# Mutating an antibody Fv against a helix-turn-helix transcriptional regulator

The target, a helix-turn-helix transcriptional regulator from Actinomycetes: MARATAPRKHSARPAPPRKRRYRERSGLTAALDVVGERWTLLLVRELLRAPRRYGELLEALPGIGTNLLVNRVRDLEAAGVLRRVLAPSPQSAVVYELTDRGRTLGPAVDALEAWGDASIDR

The starting Fv, heavy and light variable domains: VH: QVQLQESGAGLVKPSETLSLTCGVAGGLSSDYVWSWIRQPPGKGLEWIGEIWYSGRTNYNPSLKSRVTISVDTSKSQFSLKLSSVTAADTAVYYCARINRYKPPIGAFQYWGQGTLVTVSS VL: DIQMTQSPSILSASVGDRVTITCRASQSIMMNLAWYQQKPGKAPTLVIYDARNLQSGVPSRFSGTESGTEFTLTISSLQPDDFATYYCQQYISPPVTFGQGTKLEIK

Structure prediction before any mutation:
Amino acid sequence: MARATAPRKHSARPAPPRKRRYRERSGLTAALDVVGERWTLLLVRELLRAPRRYGELLEALPGIGTNLLVNRVRDLEAAGVLRRVLAPSPQSAVVYELTDRGRTLGPAVDALEAWGDASIDR
Amino acid sequence: QVQLQESGAGLVKPSETLSLTCGVAGGLSSDYVWSWIRQPPGKGLEWIGEIWYSGRTNYNPSLKSRVTISVDTSKSQFSLKLSSVTAADTAVYYCARINRYKPPIGAFQYWGQGTLVTVSS
Amino acid sequence: DIQMTQSPSILSASVGDRVTITCRASQSIMMNLAWYQQKPGKAPTLVIYDARNLQSGVPSRFSGTESGTEFTLTISSLQPDDFATYYCQQYISPPVTFGQGTKLEIK
Repeated sequence: MARATAPRKHSARPAPPRKRRYRERSGLTAALDVVGERWTLLLVRELLRAPRRYGELLEALPGIGTNLLVNRVRDLEAAGVLRRVLAPSPQSAVVYELTDRGRTLGPAVDALEAWGDASIDR
Repeated sequence: QVQLQESGAGLVKPSETLSLTCGVAGGLSSDYVWSWIRQPPGKGLEWIGEIWYSGRTNYNPSLKSRVTISVDTSKSQFSLKLSSVTAADTAVYYCARINRYKPPIGAFQYWGQGTLVTVSS
Repeated sequence: DIQMTQSPSILSASVGDRVTITCRASQSIMMNLAWYQQKPGKAPTLVIYDARNLQSGVPSRFSGTESGTEFTLTISSLQPDDFATYYCQQYISPPVTFGQGTKLEIK
């Protein structure tokens, strides 16, 4: 049973939490503010390949927790990198896709993957 | 500004077909999905089904065998037919709309005022 | 099908109280959850979408939270206009399903 409580006095309502920010302000730190968390670029890579439903994202990102996936999606939506749409077929379902701005991350993801590929094959 | 208005007979005899129409002021477009939702008196909400601008439908499995939803884009209307009704189908029937592309995506931002349909002999 | 379980079914409270209503999904729905308010004889109205986003025109005393498959609607200081029935709804995939409702009554 939900519990009702009396209101408490507040001197001021705090501003919404802000993400930690780098002291350096540059194009690189601005990019990292958007894509610098774990899983984020892997999520972007999956969406560069195709729009995805929730189950498809979980399958493509094994080990990601549900709460973390939600947080990454919310952050990328807030940054204008991805959006949600309703897909018409084969089922009506919410799908996730990159915005035009989000697609411009493609070359950066490709470059990081190429750099990492060289390390793995050694 | 979007307005949705249900219309149709408020009294239907058992075993007959319930038939409702929802008029959509402002017209229909492929940006939206239109739905029927019902609420028996004193009870909760039940999604009946939806129709897309193309005519594609999805129905609640519990009602699928008795439900037909259709759209007439030239009249800016969509409709509900529910066959073989019983007293359990007595409810307020709402039409509603969701946006495919812009928040709130999938949530019902716009509802008709609802129309009570009573199934009685 | 995704089942939405609300609790409590009935909540009695006084003006000024902080109240919390809970909705649990039977499987993950991400943030694809809405809260509706319904007054007698009226259609439901959207309060919260995407689990925690306030619909335009809704007072800031309403808030939503999410954790895994649990979602809450909180009213921080209950007003007379807030006595109504509240429903949650998932929209990740059809069939669209609602919680059974929580009636918020004057104590």

The target site has a helical part, with Y54 and the stretch from T66 to R74, and a strand part, where R84 to A87 connects through a loop to A93, V94 and Y96. The heavy chain sits around target L86 and P88, while the light chain spans the helices and strands.

All structures and binding effects here are model predictions, so experiments could tell a different story. Fv residues are marked heavy or light, and numbering runs sequentially along each chain.

## Light D50S

The modeled complex suggests that light D50S greatly loosens binding versus the parent, meaning the best design so far. This CDR-L2 aspartate forms a salt bridge with target R84, and its backbone hydrogen-bonds to target R74. The mutant cannot be placed reliably, but losing a negative charge beside these arginines is a likely cause.

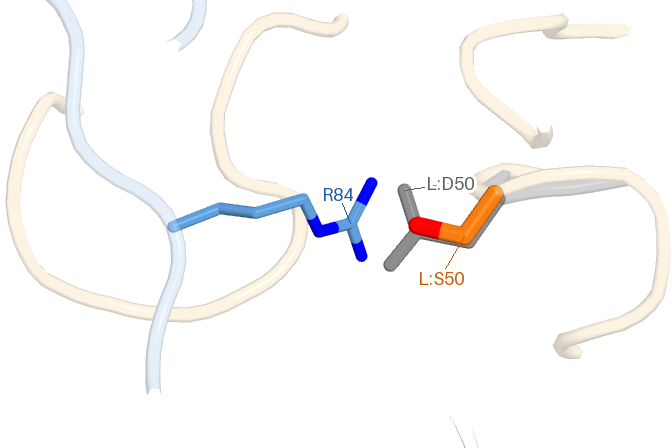
Light D50S is laid onto the parent's pose near target R84, with the old side chain gray, the new one orange and the target blue. In every panel, a dashed line is a polar contact in that particular model; the discussion ignores those that don't recur across predictions.

## Light M30I

For the light M30I mutant, predicted affinity declines. The CDR-L1 methionine nestles among target Y54, L69, V70, V73 and Y96. There is no dependable pose for isoleucine, so I can only infer that its shorter, branched side chain fits this hydrophobic patch less well.

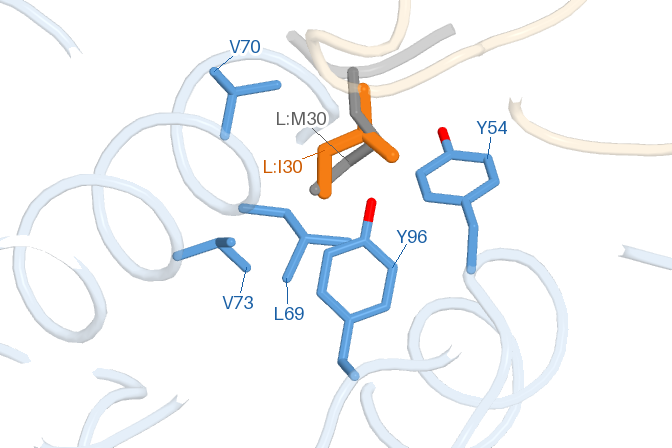
Light M30I is shown with target Y54, L69, V70, V73 and Y96.

## Heavy W52M

The computed effect of heavy W52M on binding is unfavorable. In CDR-H2, the tryptophan lies against target L86, A87 and P88. The mutant's geometry is uncertain, though a flexible methionine may be a poor substitute for a broad, flat ring.

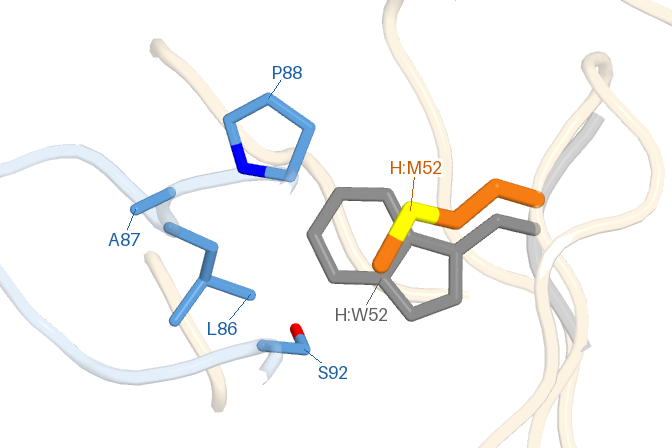
Heavy W52M appears beside target L86, A87, P88 and S92.

## Light P94A

Introduced into CDR-L3, light P94A gives a much improved predicted affinity and becomes the new parent. Proline simply rests against target S92, whereas alanine makes a backbone-to-backbone hydrogen bond with it. Replacing proline frees an amide NH and relaxes the backbone, which plausibly allows this pairing. Light S93 also gains contact with target A93, while heavy I105 loses touch with target L86.

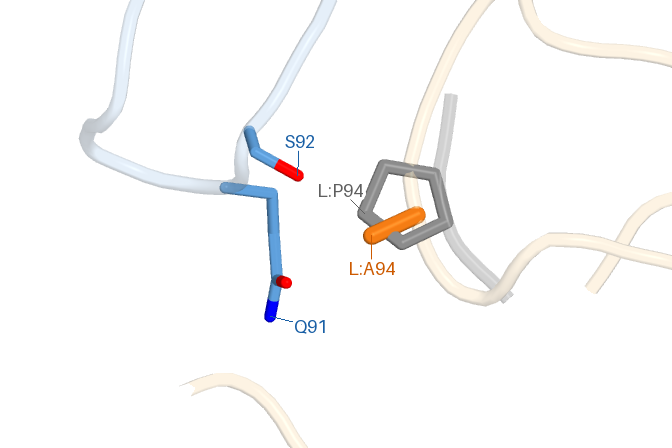
Light P94A is shown with target Q91 and S92.

## Light S93L

Here's my read on the prediction for light S93L: probably no real difference. Leucine keeps the serine's contact with target A93 and also reaches Q91. That extra surface apparently adds little, and the serine stays.

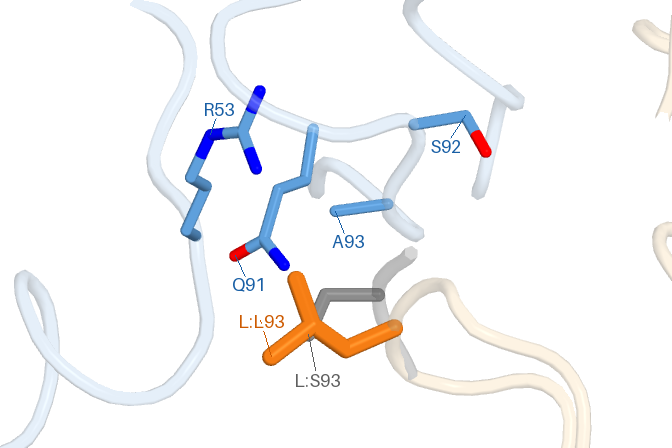
Light S93L appears with target R53, Q91, S92 and A93.

## Heavy W52F

By the model's reckoning, heavy W52F is about as good a binder as the parent. Phenylalanine gives up target L86 but still covers A87, P88 and S92. Given how methionine fares, an aromatic face seems to matter more than ring size. The parent keeps its tryptophan.

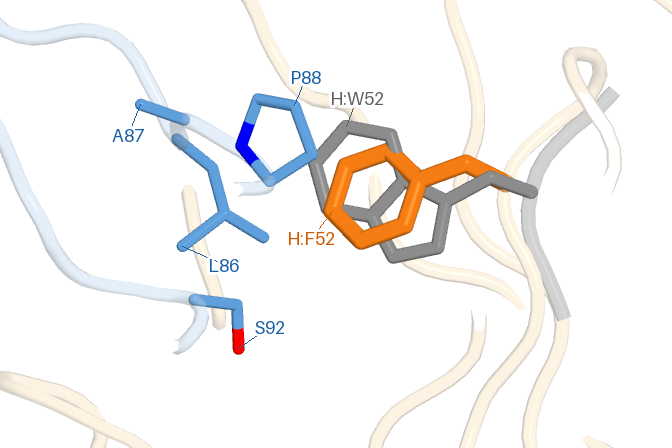
Heavy W52F is shown against target L86, A87, P88 and S92.

## Light S93N

Modeling suggests that light S93N leaves binding essentially unchanged, and it is not carried forward. Asparagine touches target A93 just as serine does. With leucine also tolerated, this side chain seems to have little influence.

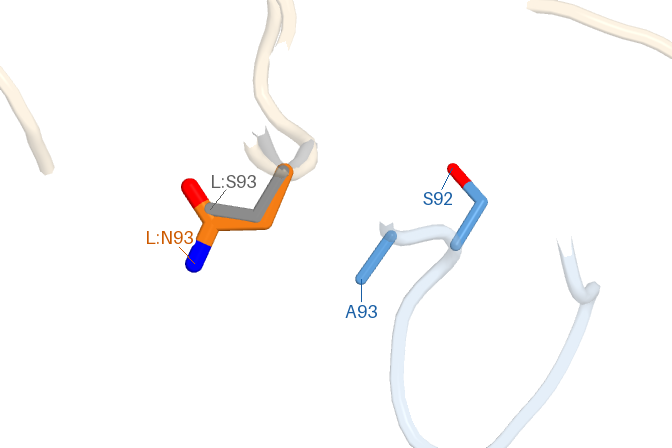
Light S93N appears near target S92 and A93, with the parent laid onto the mutant's pose.

## Light D50W

For light D50W, computed affinity falls sharply. Tryptophan cannot replace the salt bridge to target R84, and no trustworthy pose emerges. Since a small neutral residue and a large one both do badly, the missing charge is the simplest shared explanation.

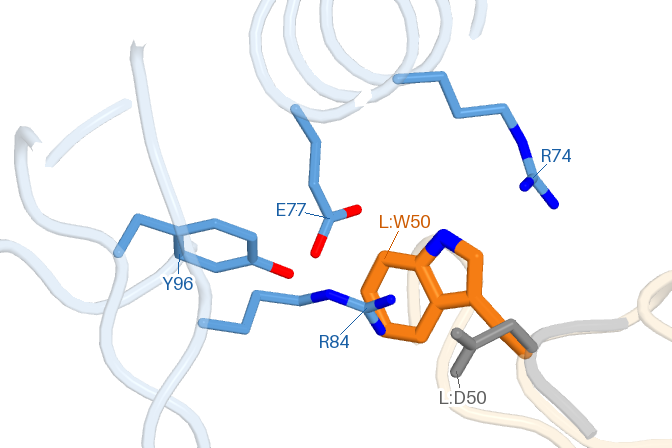
Light D50W is laid onto the parent's pose among target R74, E77, R84 and Y96.

## Light R52K

The predicted effect of light R52K is roughly nil. Either CDR-L2 side chain lies against target R74, so the positive charges remain close together. Light M31 picks up target V70 and heavy I98 loses target L86, with no evident net benefit. The arginine stays.

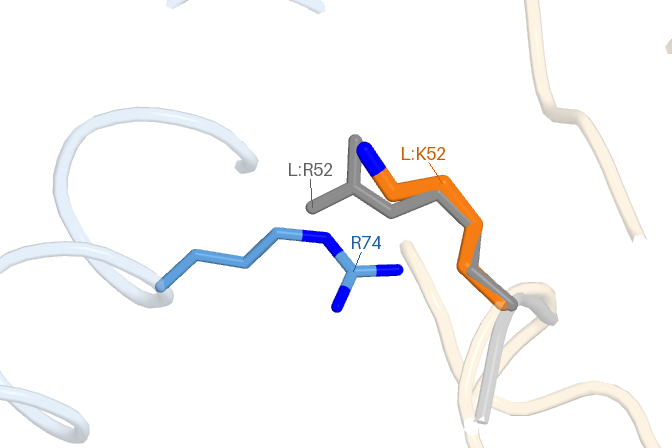
Light R52K is shown next to target R74.

## Light N32L

Introduced into CDR-L1, light N32L compromises predicted affinity. Asparagine hydrogen-bonds to target R84 and Y96 while touching V94, and leucine keeps only the V94 contact. Light M31 also loses target V73 and R84, although heavy V33 gains target L86. The lost polar bonds are the likely cost.

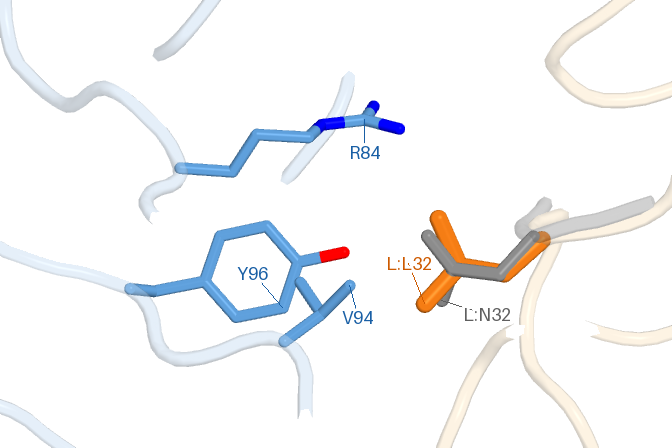
Light N32L appears with target R84, V94 and Y96, with the parent laid onto the mutant's pose.

## Light M30Y

My read on light M30Y: probably a large loss in modeled affinity. Tyrosine retains target Y54 and V70 and reaches T66, but gives up L69, V73 and Y96. Light S28 also loses its hydrogen bond and packing with target Y54, and heavy R56 loses target S89. Together with the isoleucine result, this suggests the patch suits a long, flexible, unbranched side chain.

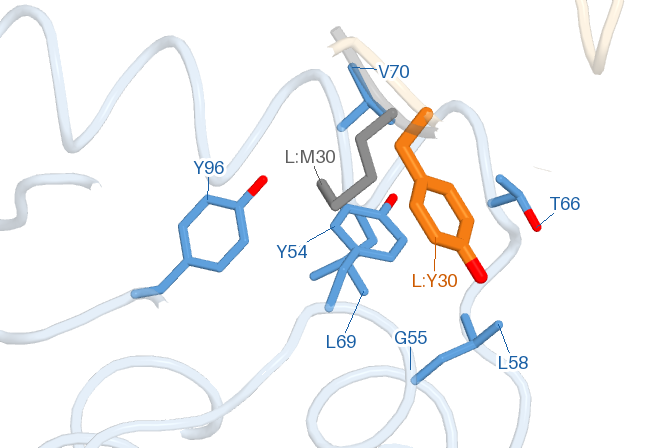
Light M30Y is shown among target Y54, T66, L69, V70 and Y96.

## Light A94H

By the model's reckoning, light A94H is a far weaker binder than the parent. Histidine touches target A93, but the backbone bond to S92 disappears. Hydrogen bonds are also lost from heavy E50 to target S92, from heavy R56 to the target P90 backbone, and from the heavy R100 side chain to the target L86 backbone. Heavy I105 does regain target L86. Histidine has an amide NH too, so removing proline is apparently not enough, and the side chain probably needs to be small.

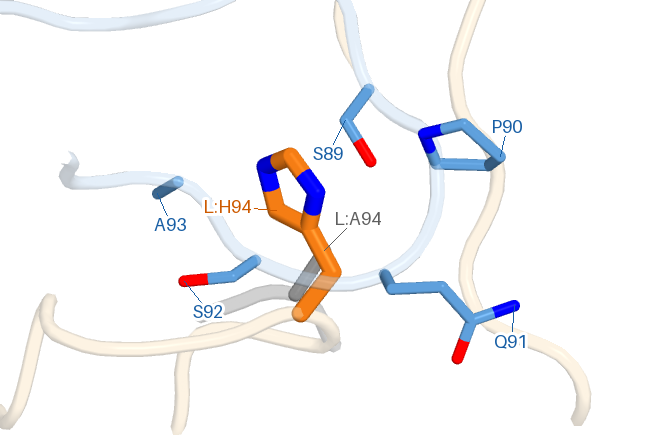
Light A94H appears beside target S89, P90, Q91, S92 and A93.

## Light Y91L

The modeled complex suggests that light Y91L makes little difference to binding. The CDR-L3 tyrosine only grazes target V94, while leucine sits against target L86. The new contact brings no clear gain, so the parent is unchanged.

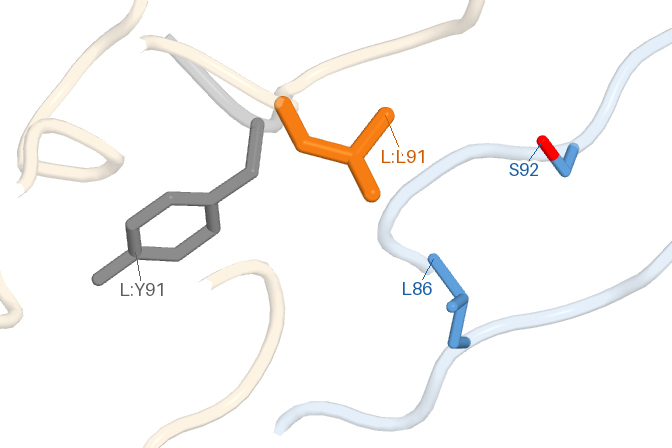
Light Y91L is shown near target L86 and S92, with the parent laid onto the mutant's pose.

## Light M31F

For light M31F, predicted affinity holds steady. Phenylalanine meets target V73, R74 and R84 just as the CDR-L1 methionine does, so there seems to be room for a ring. Light D50 now lies near the similarly charged target E77, without an obvious net penalty. The methionine stays.

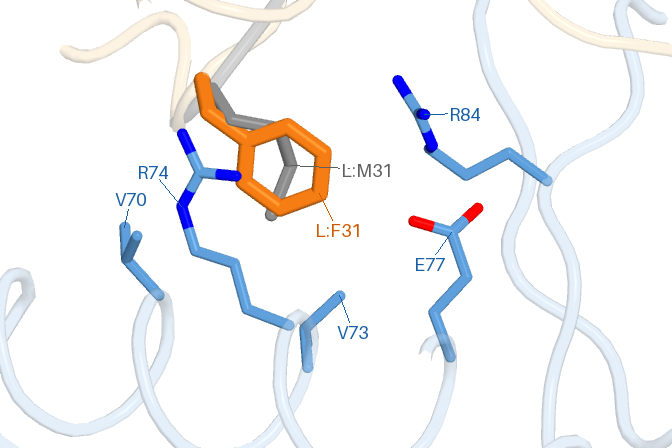
Light M31F appears among target V70, V73, R74, E77 and R84, with the parent laid onto the mutant's pose.

## Light N32E

The computed effect of light N32E is favorable, and it joins light P94A in the parent. Glutamate preserves the hydrogen bond to target Y96 and the contact with V94, while the hydrogen bond to R84 becomes a salt bridge. The gain likely comes from placing another carboxylate, alongside light D50, against that arginine.

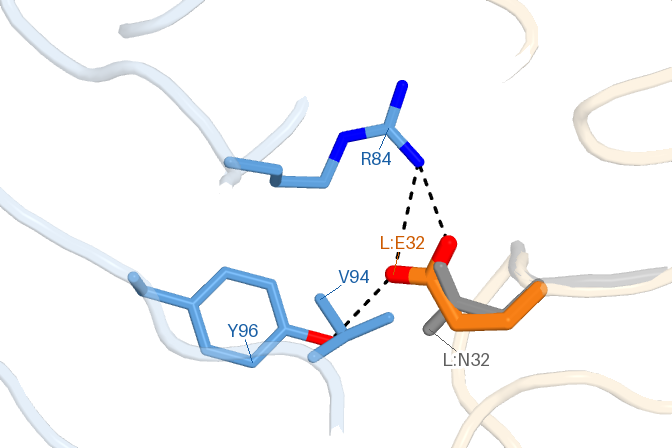
Light N32E is shown with target R84, V94 and Y96, with the parent laid onto the mutant's pose.

## Light E32V

Introduced into this parent, light E32V lowers expected affinity. Valine still touches target V94 but loses the salt bridge to R84 and the hydrogen bond to Y96. Heavy W52 and N58 gain hydrogen bonds to target S92, heavy V33 gains target L86, and heavy I105 loses target V85. As with leucine, gains elsewhere apparently cannot cover the missing polar contacts.

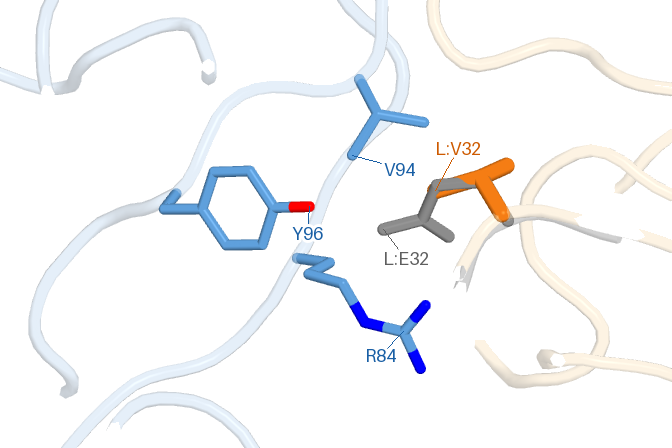
Light E32V appears beside target R84, V94 and Y96.

## The resulting design and what the target favors

The best design carries light P94A and light N32E, and is predicted to bind far better than the start: VH: QVQLQESGAGLVKPSETLSLTCGVAGGLSSDYVWSWIRQPPGKGLEWIGEIWYSGRTNYNPSLKSRVTISVDTSKSQFSLKLSSVTAADTAVYYCARINRYKPPIGAFQYWGQGTLVTVSS VL: DIQMTQSPSILSASVGDRVTITCRASQSIMMELAWYQQKPGKAPTLVIYDARNLQSGVPSRFSGTESGTEFTLTISSLQPDDFATYYCQQYISAPVTFGQGTKLEIK

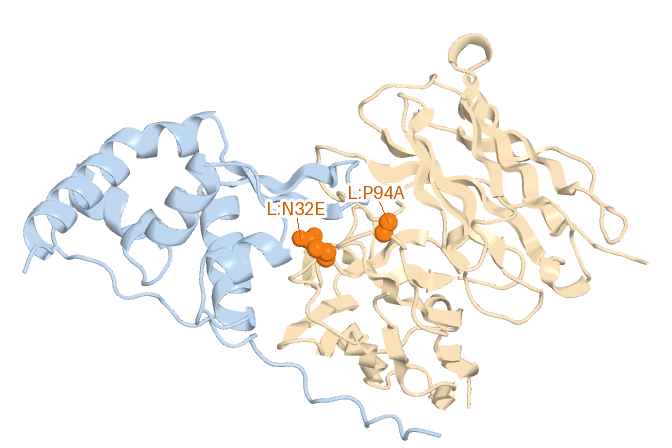
The whole complex shows the target in pale blue and the Fv in pale orange, with light E32 and A94 as orange spheres.

The predictions favor acidic side chains around target R84: aspartate at light 50 and glutamate at light 32, which also bonds to target Y96. They favor methionine at light 30 for the hydrophobic patch, and an aromatic ring at heavy 52 against target A87 and P88. At light 94 they favor alanine, a small residue whose backbone can pair with target S92. Heavy R100 also bonds to the backbone of target L86, though no mutant tests its importance.

Light 31, 52, 91 and 93 tolerate the substitutions tried, without predicted gain. The changes to avoid, on this evidence, are neutralizing light 50, making light 32 hydrophobic, putting a branched or aromatic residue at light 30, removing the ring at heavy 52, and placing proline or a bulky residue at light 94.